# Reshaping a nanobody interface on an ascorbate-specific EIIA protein

The starting design was a 125-residue nanobody directed at the EIIA component of an ascorbate-specific phosphotransferase system from Bacillota. It sat on the target mainly through its CDR3 loop, whose Leu102, Leu104, Phe105 and Leu107 covered a largely nonpolar surface including target Tyr53, Ile56, Ile62 and Ile113. CDR2 reached target Asn89 and Asp91, and framework Glu44 formed a salt bridge with target Arg66.

Target sequence: MQIVAKENIRLGVRAAGWEEAIREAGRLLLQSGQIREAYIDHMIQSVKTLGPYIVIIPGVAIAHARPDETVLAEGVSVITLEKAVAFGNPDNDPVDIVWAFAARSNNGHLETIARLSRFLENDRDLALLRQASDADFAYRLINRTAQP

Starting nanobody: QVQLVESGGGLVQAGGSLRLACIASGRGFSSLGMAWFRQAPGKEREFVAAITSSKGSTYYGESVKGRFTISRDNAKNTVYLQMNRLKPEDTAVYFCAADDFLNLFILEEGYHRFWGQGTQVTVSS

Predicted complex (target, then binder):
Amino acid sequence: MQIVAKENIRLGVRAAGWEEAIREAGRLLLQSGQIREAYIDHMIQSVKTLGPYIVIIPGVAIAHARPDETVLAEGVSVITLEKAVAFGNPDNDPVDIVWAFAARSNNGHLETIARLSRFLENDRDLALLRQASDADFAYRLINRTAQP
Amino acid sequence: QVQLVESGGGLVQAGGSLRLACIASGRGFSSLGMAWFRQAPGKEREFVAAITSSKGSTYYGESVKGRFTISRDNAKNTVYLQMNRLKPEDTAVYFCAADDFLNLFILEEGYHRFWGQGTQVTVSS
């Protein structure tokens, strides 16, 4: 079981601000056939309504919305940003790594989330991801913590 | 291995205040993200407030923002919800929940592993 598919990884992405960063991360899920475009709008609206709660540790956001019919298959994507952007989170801004997460139920993908949590706790691996320019390297780095 | 017990619920007049407490037992309270959810009869459970484990950042549902305040006291293993200017629509069972996944989905009920049994809040007109 992998955390993220290789086609759902893109490094060095340019985004003008946090809305575009979420759209770029979500576009990977859209292009992979995992969501409808409206799910991206849901993720953005959740931040507008509830604030930047998705910025969970320094520099890292996990965009997500409630599961509904706009999720076609469960999936994870990740982008790194060429230049970090502000989400408005006073503790963890600016953000240079944006994950997007789509689930088909409120408790879907619990094992994937546990593996992602372990990856994010590893300061060295997170620093390596921030510096990565090779998608194959990023894919192997992220998914080696998914191994049993 | 983490047990959560809520207290402080009751009957209050509209416009009044209540303070809920949630006491955690077990290990690692300071590493837990804590949240309050509520459920009114016939409705789905609703996010109310959350406080993160690391820097204590707080987040509130739109319907309670400005009226409710979440706080934590790590020395007493307790999270509080101060509820001011209560309205009849605040009537619900209030649940304390804990998240040890780095607060990844602190607003999402399905990803909190530990839950209290709930405390009833009733706001009369």

All structures and binding effects described here were predicted by models, not observed in experiments. Numbering runs sequentially along each chain rather than following an antibody scheme. Each round made replacements in the nanobody and was compared with the reference, the best design up to that point.

## Round 1: Lys55→His + Ser57→His + Phe101→Val

In CDR2, Lys55 and Ser57 both hydrogen-bonded to target Asp91, the lysine through that residue's backbone. In CDR3, Phe101 rested on target Ala114. The combination was predicted to be deleterious, and the starting design remained the reference. The variant could not be placed reliably, leaving the cause unresolved.

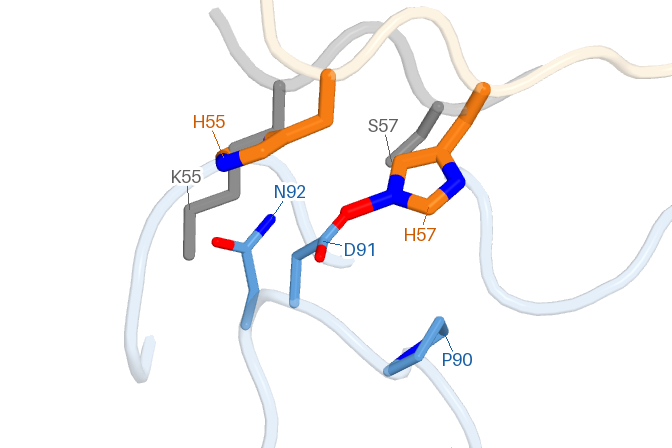
Ser57→His and Lys55→His near target Pro90, Asp91 and Asn92, with old side chains gray, new ones orange and target residues blue. In every panel, a dashed line is a polar contact in that particular model; a bond that most other predictions lack is treated as absent in the text.

## Round 2: Ser57→Thr + Tyr59→Phe + Glu109→Asp

Ser57 bonded to target Asp91, while Tyr59 lay against target Tyr53 and hydrogen-bonded to Asn89. Glu109 only grazed target Asn106. This variant was inferior by the score and was set aside. Its binding mode was uncertain, so losing the tyrosine hydroxyl was only one possible explanation.

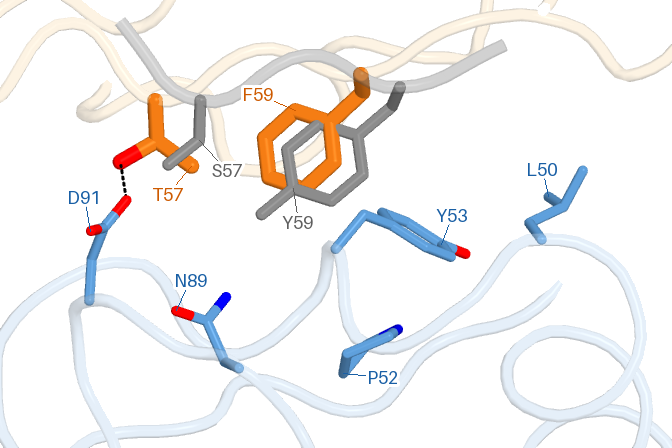
Tyr59→Phe and Ser57→Thr beside target Tyr53, Asn89 and Asp91.

## Round 3: Leu104→Ala + Gly110→Glu + Arg113→Gln

Within CDR3, Leu104 contacted target Ile56, Ile62 and Ser117. Gly110 skimmed target Asn106, Asn107 and Leu110, and Arg113 had no lasting partner. The replacements were predicted to stabilize the complex greatly, and the variant became the reference.

Ala104 kept target Ile62 and gained a backbone hydrogen bond to His64. Glu110 lay against target Arg66 and Pro67, forming a salt bridge with the arginine and a backbone hydrogen bond to His109. Gln113 made no stable contact. Nanobody Phe101 and Leu102 added packing, while Ser57, Tyr59 and Tyr111 lost hydrogen bonds. The smaller residue at 104 may have let the loop reseat, and the acid complemented the arginine, but this round could not separate their contributions.

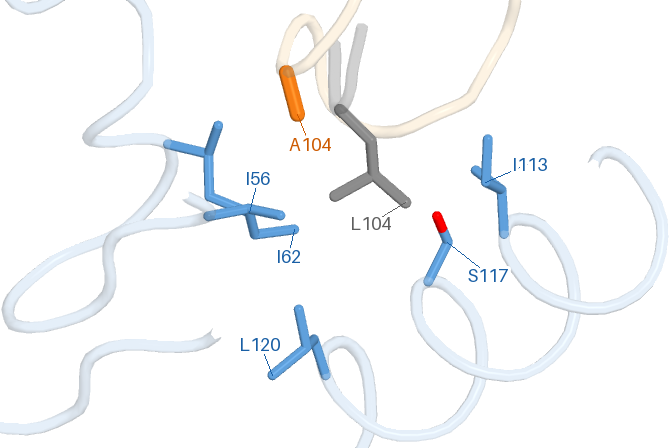
Leu104→Ala among target Ile56, Ile62, Ile113, Ser117 and Leu120.

## Round 4: Ile106→Leu + Glu108→Phe + His112→Leu

Glu108 now hydrogen-bonded to target Tyr53 and His64 and leaned on Tyr53 and Arg66. Neither Ile106 nor His112 consistently touched the target. The new design was superior by the score and took over as the reference.

Phe108 spread across target His64, Ala65 and Arg66, while both leucines stayed out of contact. Framework Phe47 reached target Leu50 and Ser57 recovered its bond to Asp91, although nanobody Phe101 and Leu102 each shed a contact. An aromatic ring plausibly suited the flat histidine and arginine groups, though the leucines could have acted indirectly.

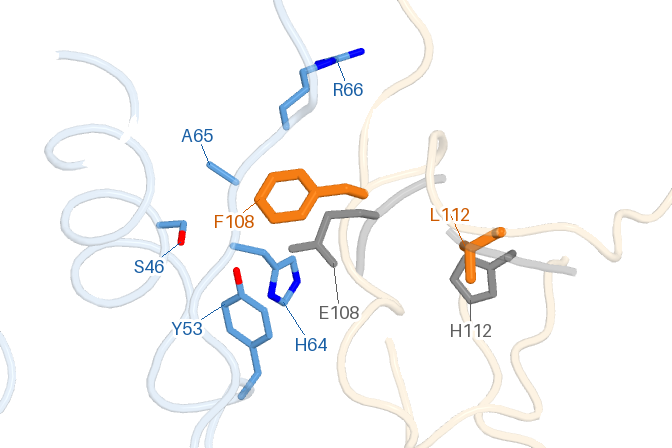
Glu108→Phe and His112→Leu, shown with target Tyr53, His64, Ala65 and Arg66.

## Round 5: Glu110→Gly

Glu110 held the salt bridge to target Arg66, along with its contacts to Pro67 and His109. Restoring glycine was predicted to destabilize the complex, so the glutamate stayed. Gly110 merely brushed target His109. This lone replacement showed that the glutamate contributed in the model, probably through charge pairing and by steadying the loop.

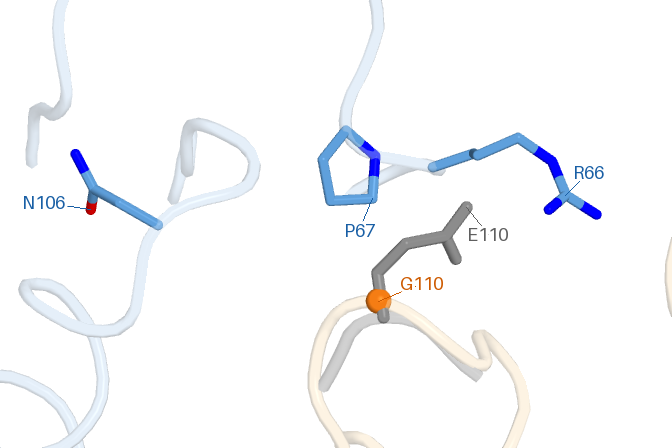
Glu110→Gly near target Arg66, Pro67 and Asn106.

## Round 6: Leu107→Pro

Leu107 rested on target Leu50 and Tyr53. Proline was predicted to be beneficial and was carried into a new reference. It kept both partners, and nanobody Ala104 renewed its packing on target Ile62. Contacts explained little here, but proline restricts the backbone and may have favored the loop's bound shape while still offering a nonpolar surface.

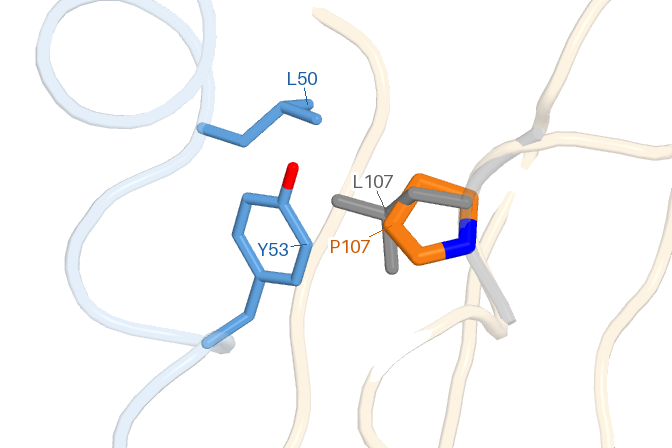
Leu107→Pro against target Leu50 and Tyr53.

## Round 7: Tyr59→His + Phe108→Asn + Tyr111→Phe

Tyr59 touched target Tyr53, and Phe108 covered target Ser46, His64, Ala65 and Arg66. Tyr111 now sat among target His64, Pro67, Phe101, Ala103 and His109, hydrogen-bonding to the Ala65 backbone. The variant was far inferior by the score and was dropped. No dependable pose emerged. Losing both the ring at 108 and the hydroxyl at 111 may have undermined neighboring anchors.

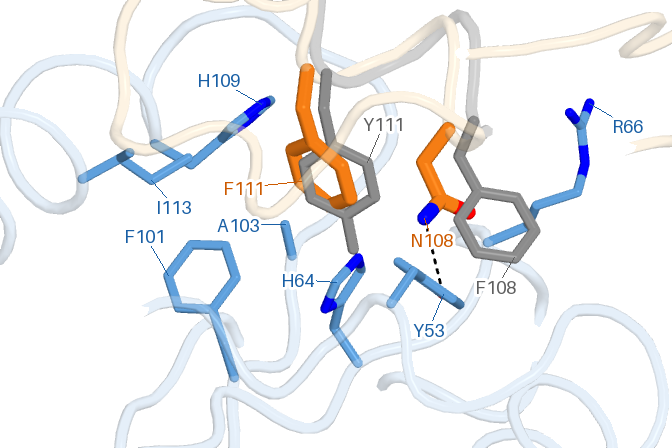
Tyr111→Phe and Phe108→Asn around target His64, Arg66, Phe101, Ala103 and His109.

## Round 8: Phe101→Gly + Glu110→Ile + Leu112→His

Nanobody Phe101 lay along a target helix at Ile113, Ala114 and Ser117. Glu110 paired with target Arg66, and Leu112 had no regular contact. These replacements were predicted to be strongly deleterious, and the reference stood.

Gly101 scarcely reached target Ser117, and His112 found no partner. Ile110 touched target Pro67 and Ser105 and kept the backbone bond, while nanobody Glu109 took over the salt bridge. That substitute apparently could not offset the combined changes, including the uncovered helix.

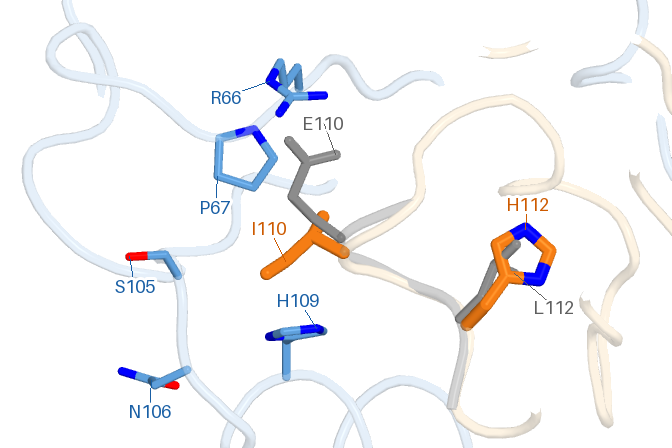
Glu110→Ile and Leu112→His, shown with target Arg66, Pro67, Ser105 and His109.

## Round 9: Pro107→Leu + Phe108→Glu + Glu110→Gly

These three starting residues displaced the proline on target Leu50 and Tyr53, the ring over His64 and the acid at Arg66. Together they were predicted to destabilize the complex severely and were not kept.

Leu107 retained the proline's partners, but Glu108 packed only on target Arg66 and Gly110 made little contact. Nanobody Ala104 lost target Ile62, while Glu44 regained its salt bridge. The result agreed with the single replacements at 107 and 110, leaving the share of 108 unknown.

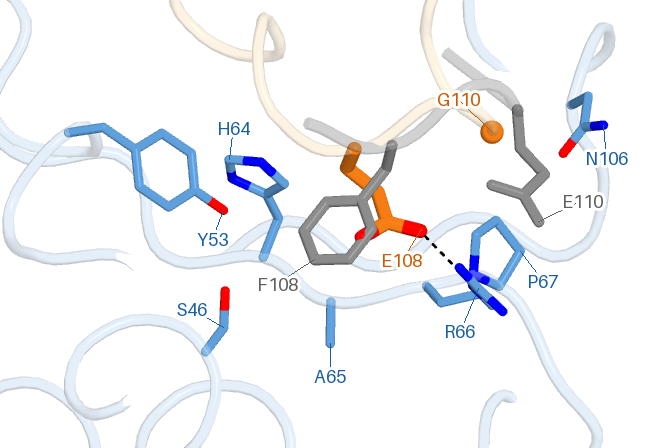
Phe108→Glu and Glu110→Gly near target His64, Ala65, Arg66 and Pro67.

## Round 10: Ser57→Leu + Asn103→Pro + Phe105→Tyr

Ser57 and Asn103 made only glancing contact with target Asp91 and Ile56, respectively. Phe105 nestled among target Ile62, His64, Phe101 and Ile113. By the score, the variant was far inferior, and the reference was unchanged. Without a trustworthy pose, both a hydroxyl in a mostly nonpolar pocket and a proline-distorted loop remained possible causes.

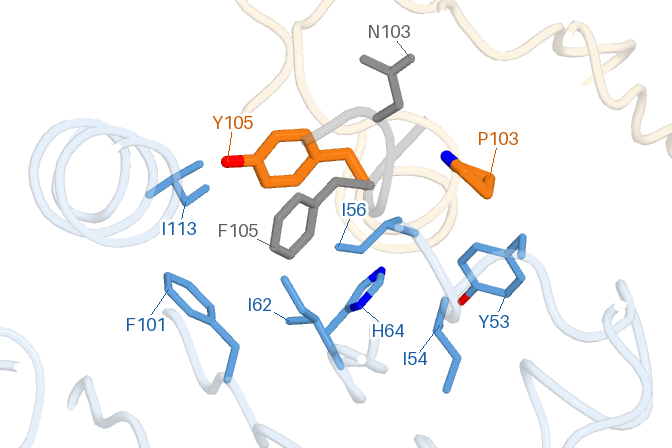
Phe105→Tyr and Asn103→Pro laid onto the reference pose, near target Ile56, Ile62, His64, Phe101 and Ile113.

## Round 11: Ala104→Ser + Tyr111→Phe + Gln113→Tyr

Ala104 touched target Ile62 and bonded through its backbone to His64. Tyr111 bonded to the target Ala65 backbone, and Gln113 grazed target Leu110. A large destabilization of the complex was predicted, so none was adopted.

Ser104 kept the backbone bond but packed on target Ile56 instead. Phe111 preserved the ring contacts without the hydrogen bond, Tyr113 rested on target Leu110, and Phe108 lost target Ser46. Either the missing hydroxyl at 111 or added polarity at 104 could have been costly.

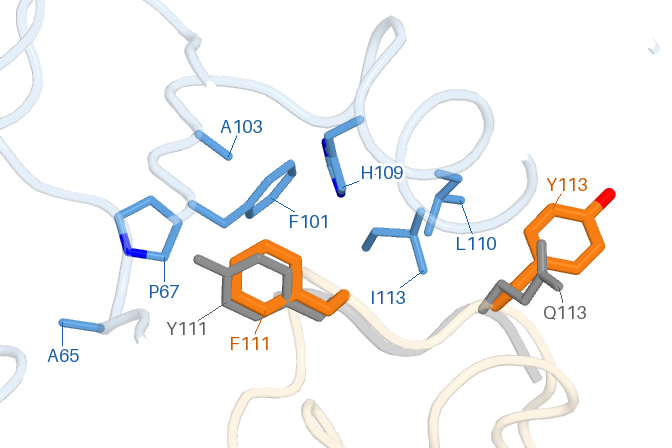
Tyr111→Phe and Gln113→Tyr beside target Ala65, Pro67, His109 and Leu110.

## Round 12: Tyr59→Phe + Phe105→Leu + Pro107→Met

Tyr59 and Pro107 shared target Tyr53, with the proline also on Leu50, while Phe105 filled its pocket beside target Ile62. The set was predicted to be highly deleterious and was discarded.

Phe59 and Met107 kept those partners, but Leu105 lost target Ile62 and Phe101. Nearby contacts shifted, with nanobody Leu102 leaving target Leu120 and Ala104 leaving Ile62. An underfilled pocket and a more flexible loop were plausible reasons.

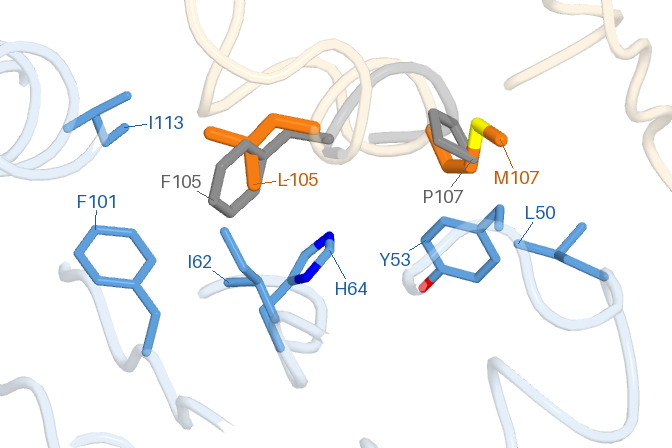
Phe105→Leu and Pro107→Met with target Leu50, Tyr53, Ile62 and Phe101.

## Round 13: Leu102→Arg

Leu102 sat against target Ile62, Leu116, Ser117 and Leu120. Arginine was predicted to destabilize the complex sharply, so leucine was retained. Arg102 lay instead against target Ile56, Ile57 and Glu121, and nanobody Phe105 lost target Phe101. The charged side chain probably could not be buried in the leucine's hydrophobic site and left it vacant.

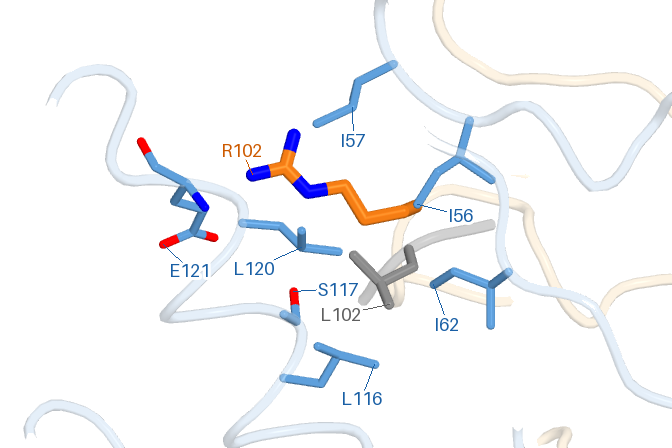
Leu102→Arg among target Ile56, Ile62, Leu116, Leu120 and Glu121.

## Round 14: Glu110→Tyr

Glu110 combined packing on target Arg66 and Pro67 with its salt bridge and backbone bond. Tyrosine was inferior by the score and did not enter the reference. It preserved the packing and the bond to target His109, and added Ser105, but could not form the salt bridge. Together with the glycine result, this suggested that charge mattered beyond bulk.

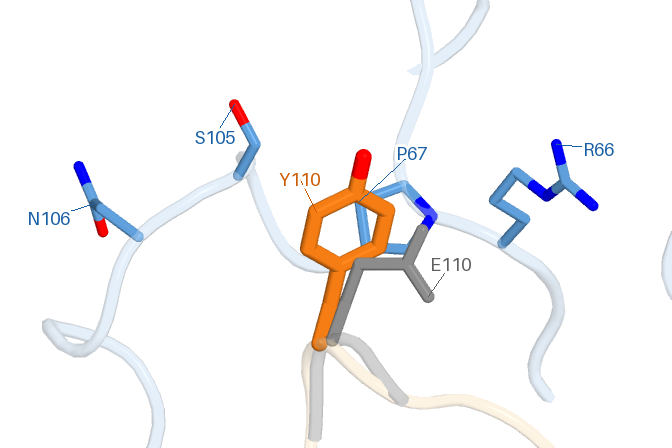
Glu110→Tyr beside target Arg66, Pro67 and Ser105.

## Round 15: Leu102→Lys + Ala104→Leu + Tyr111→Gly

Leu102 and Ala104 both contacted target Ile62, while Tyr111 occupied the site between target Pro67 and His109. The predicted effect was severely deleterious, and the reference held.

Lys102 left the hydrophobic site for a salt bridge with target Glu121. Leu104 touched target Ile56, Ile62, His64 and Ile113, but Gly111 made only faint contacts. The new interactions apparently could not compensate for two vacated sites.

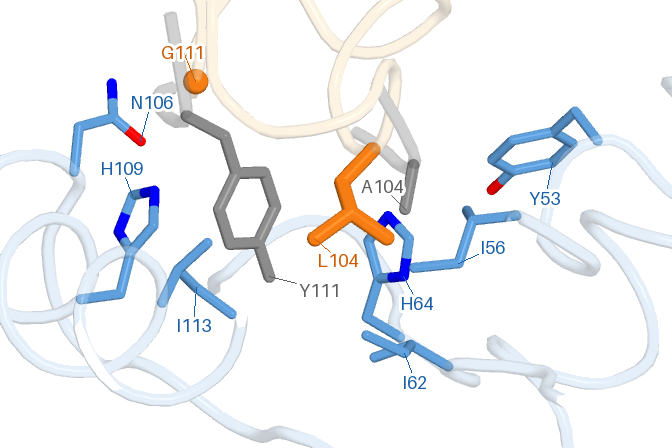
Tyr111→Gly and Ala104→Leu with target Ile56, Ile62, His64, His109 and Ile113.

## Round 16: Phe101→Tyr

Nanobody Phe101 covered target Ile113, Ala114 and Ser117. Tyrosine was predicted to be about neutral, and the reference kept phenylalanine. Tyr101 touched the same residues, suggesting that the ring did the work and the hydroxyl was simply tolerated.

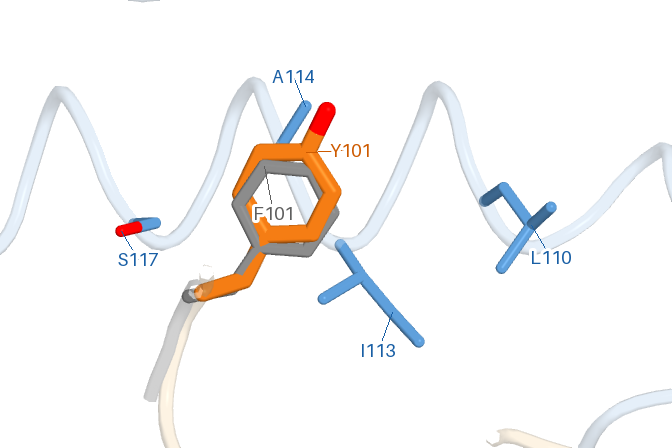
Phe101→Tyr along target Leu110, Ile113, Ala114 and Ser117.

## Round 17: Ser57→Pro + Ala104→Arg + Tyr111→Lys

Ser57 lay just within reach of target Asp91, Ala104 sat close to target Ile62 and His64, and Tyr111 bonded to the target Ala65 backbone. The variant proved far inferior by the score and was rejected. Its placement was unreliable, though two long, charged side chains may have fitted these close-packed sites poorly.

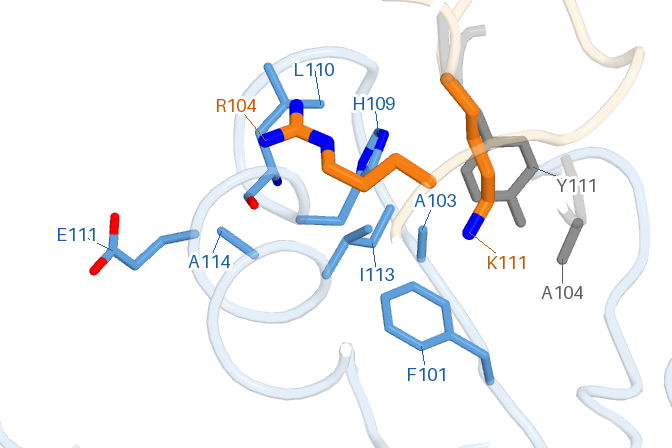
Tyr111→Lys and Ala104→Arg laid onto the reference pose, near target Phe101, Ala103, His109 and Ile113.

## The resulting design

The best design was the reference established in round 6, carrying Leu104→Ala + Ile106→Leu + Leu107→Pro + Glu108→Phe + Gly110→Glu + His112→Leu + Arg113→Gln. It was far superior to the start by the score, and its interface was predicted with confidence.

Final nanobody: QVQLVESGGGLVQAGGSLRLACIASGRGFSSLGMAWFRQAPGKEREFVAAITSSKGSTYYGESVKGRFTISRDNAKNTVYLQMNRLKPEDTAVYFCAADDFLNAFLPFEEYLQFWGQGTQVTVSS

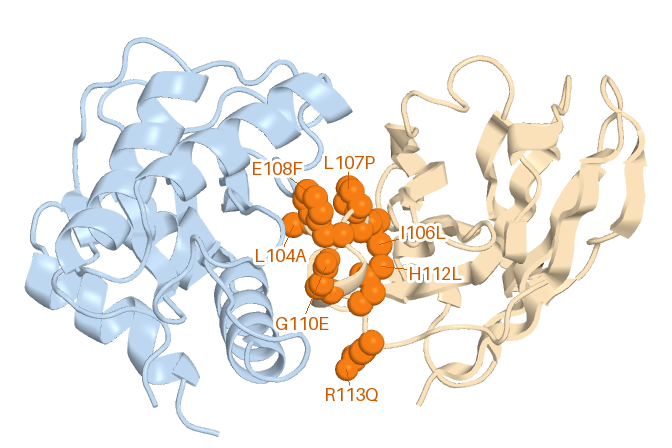
The final complex, with the target pale blue, the nanobody pale orange and side chains that differ from the start as orange spheres.

## What this target wants from a binder

The predictions favored an interface carried by CDR3, with framework Phe47 and CDR2 Lys55 and Tyr59 in support. Single replacements gave the clearest preferences: hydrophobic leucine at nanobody position 102 against target Ile62, Leu116 and Leu120; proline at 107 on target Leu50 and Tyr53; and glutamate at 110 facing target Arg66. Either phenylalanine or tyrosine suited position 101 on the target helix.

Combined replacements pointed, less certainly, to small, nonpolar alanine at 104, phenylalanine at 105 in the pocket beside target Ile62, phenylalanine at 108 over target His64 and Arg66, and tyrosine at 111 bonding to the target Ala65 backbone. The predictions argued against positive charge at 102, removing the acid at 110, and combinations that stripped away the aromatic anchors, even when new contacts appeared elsewhere.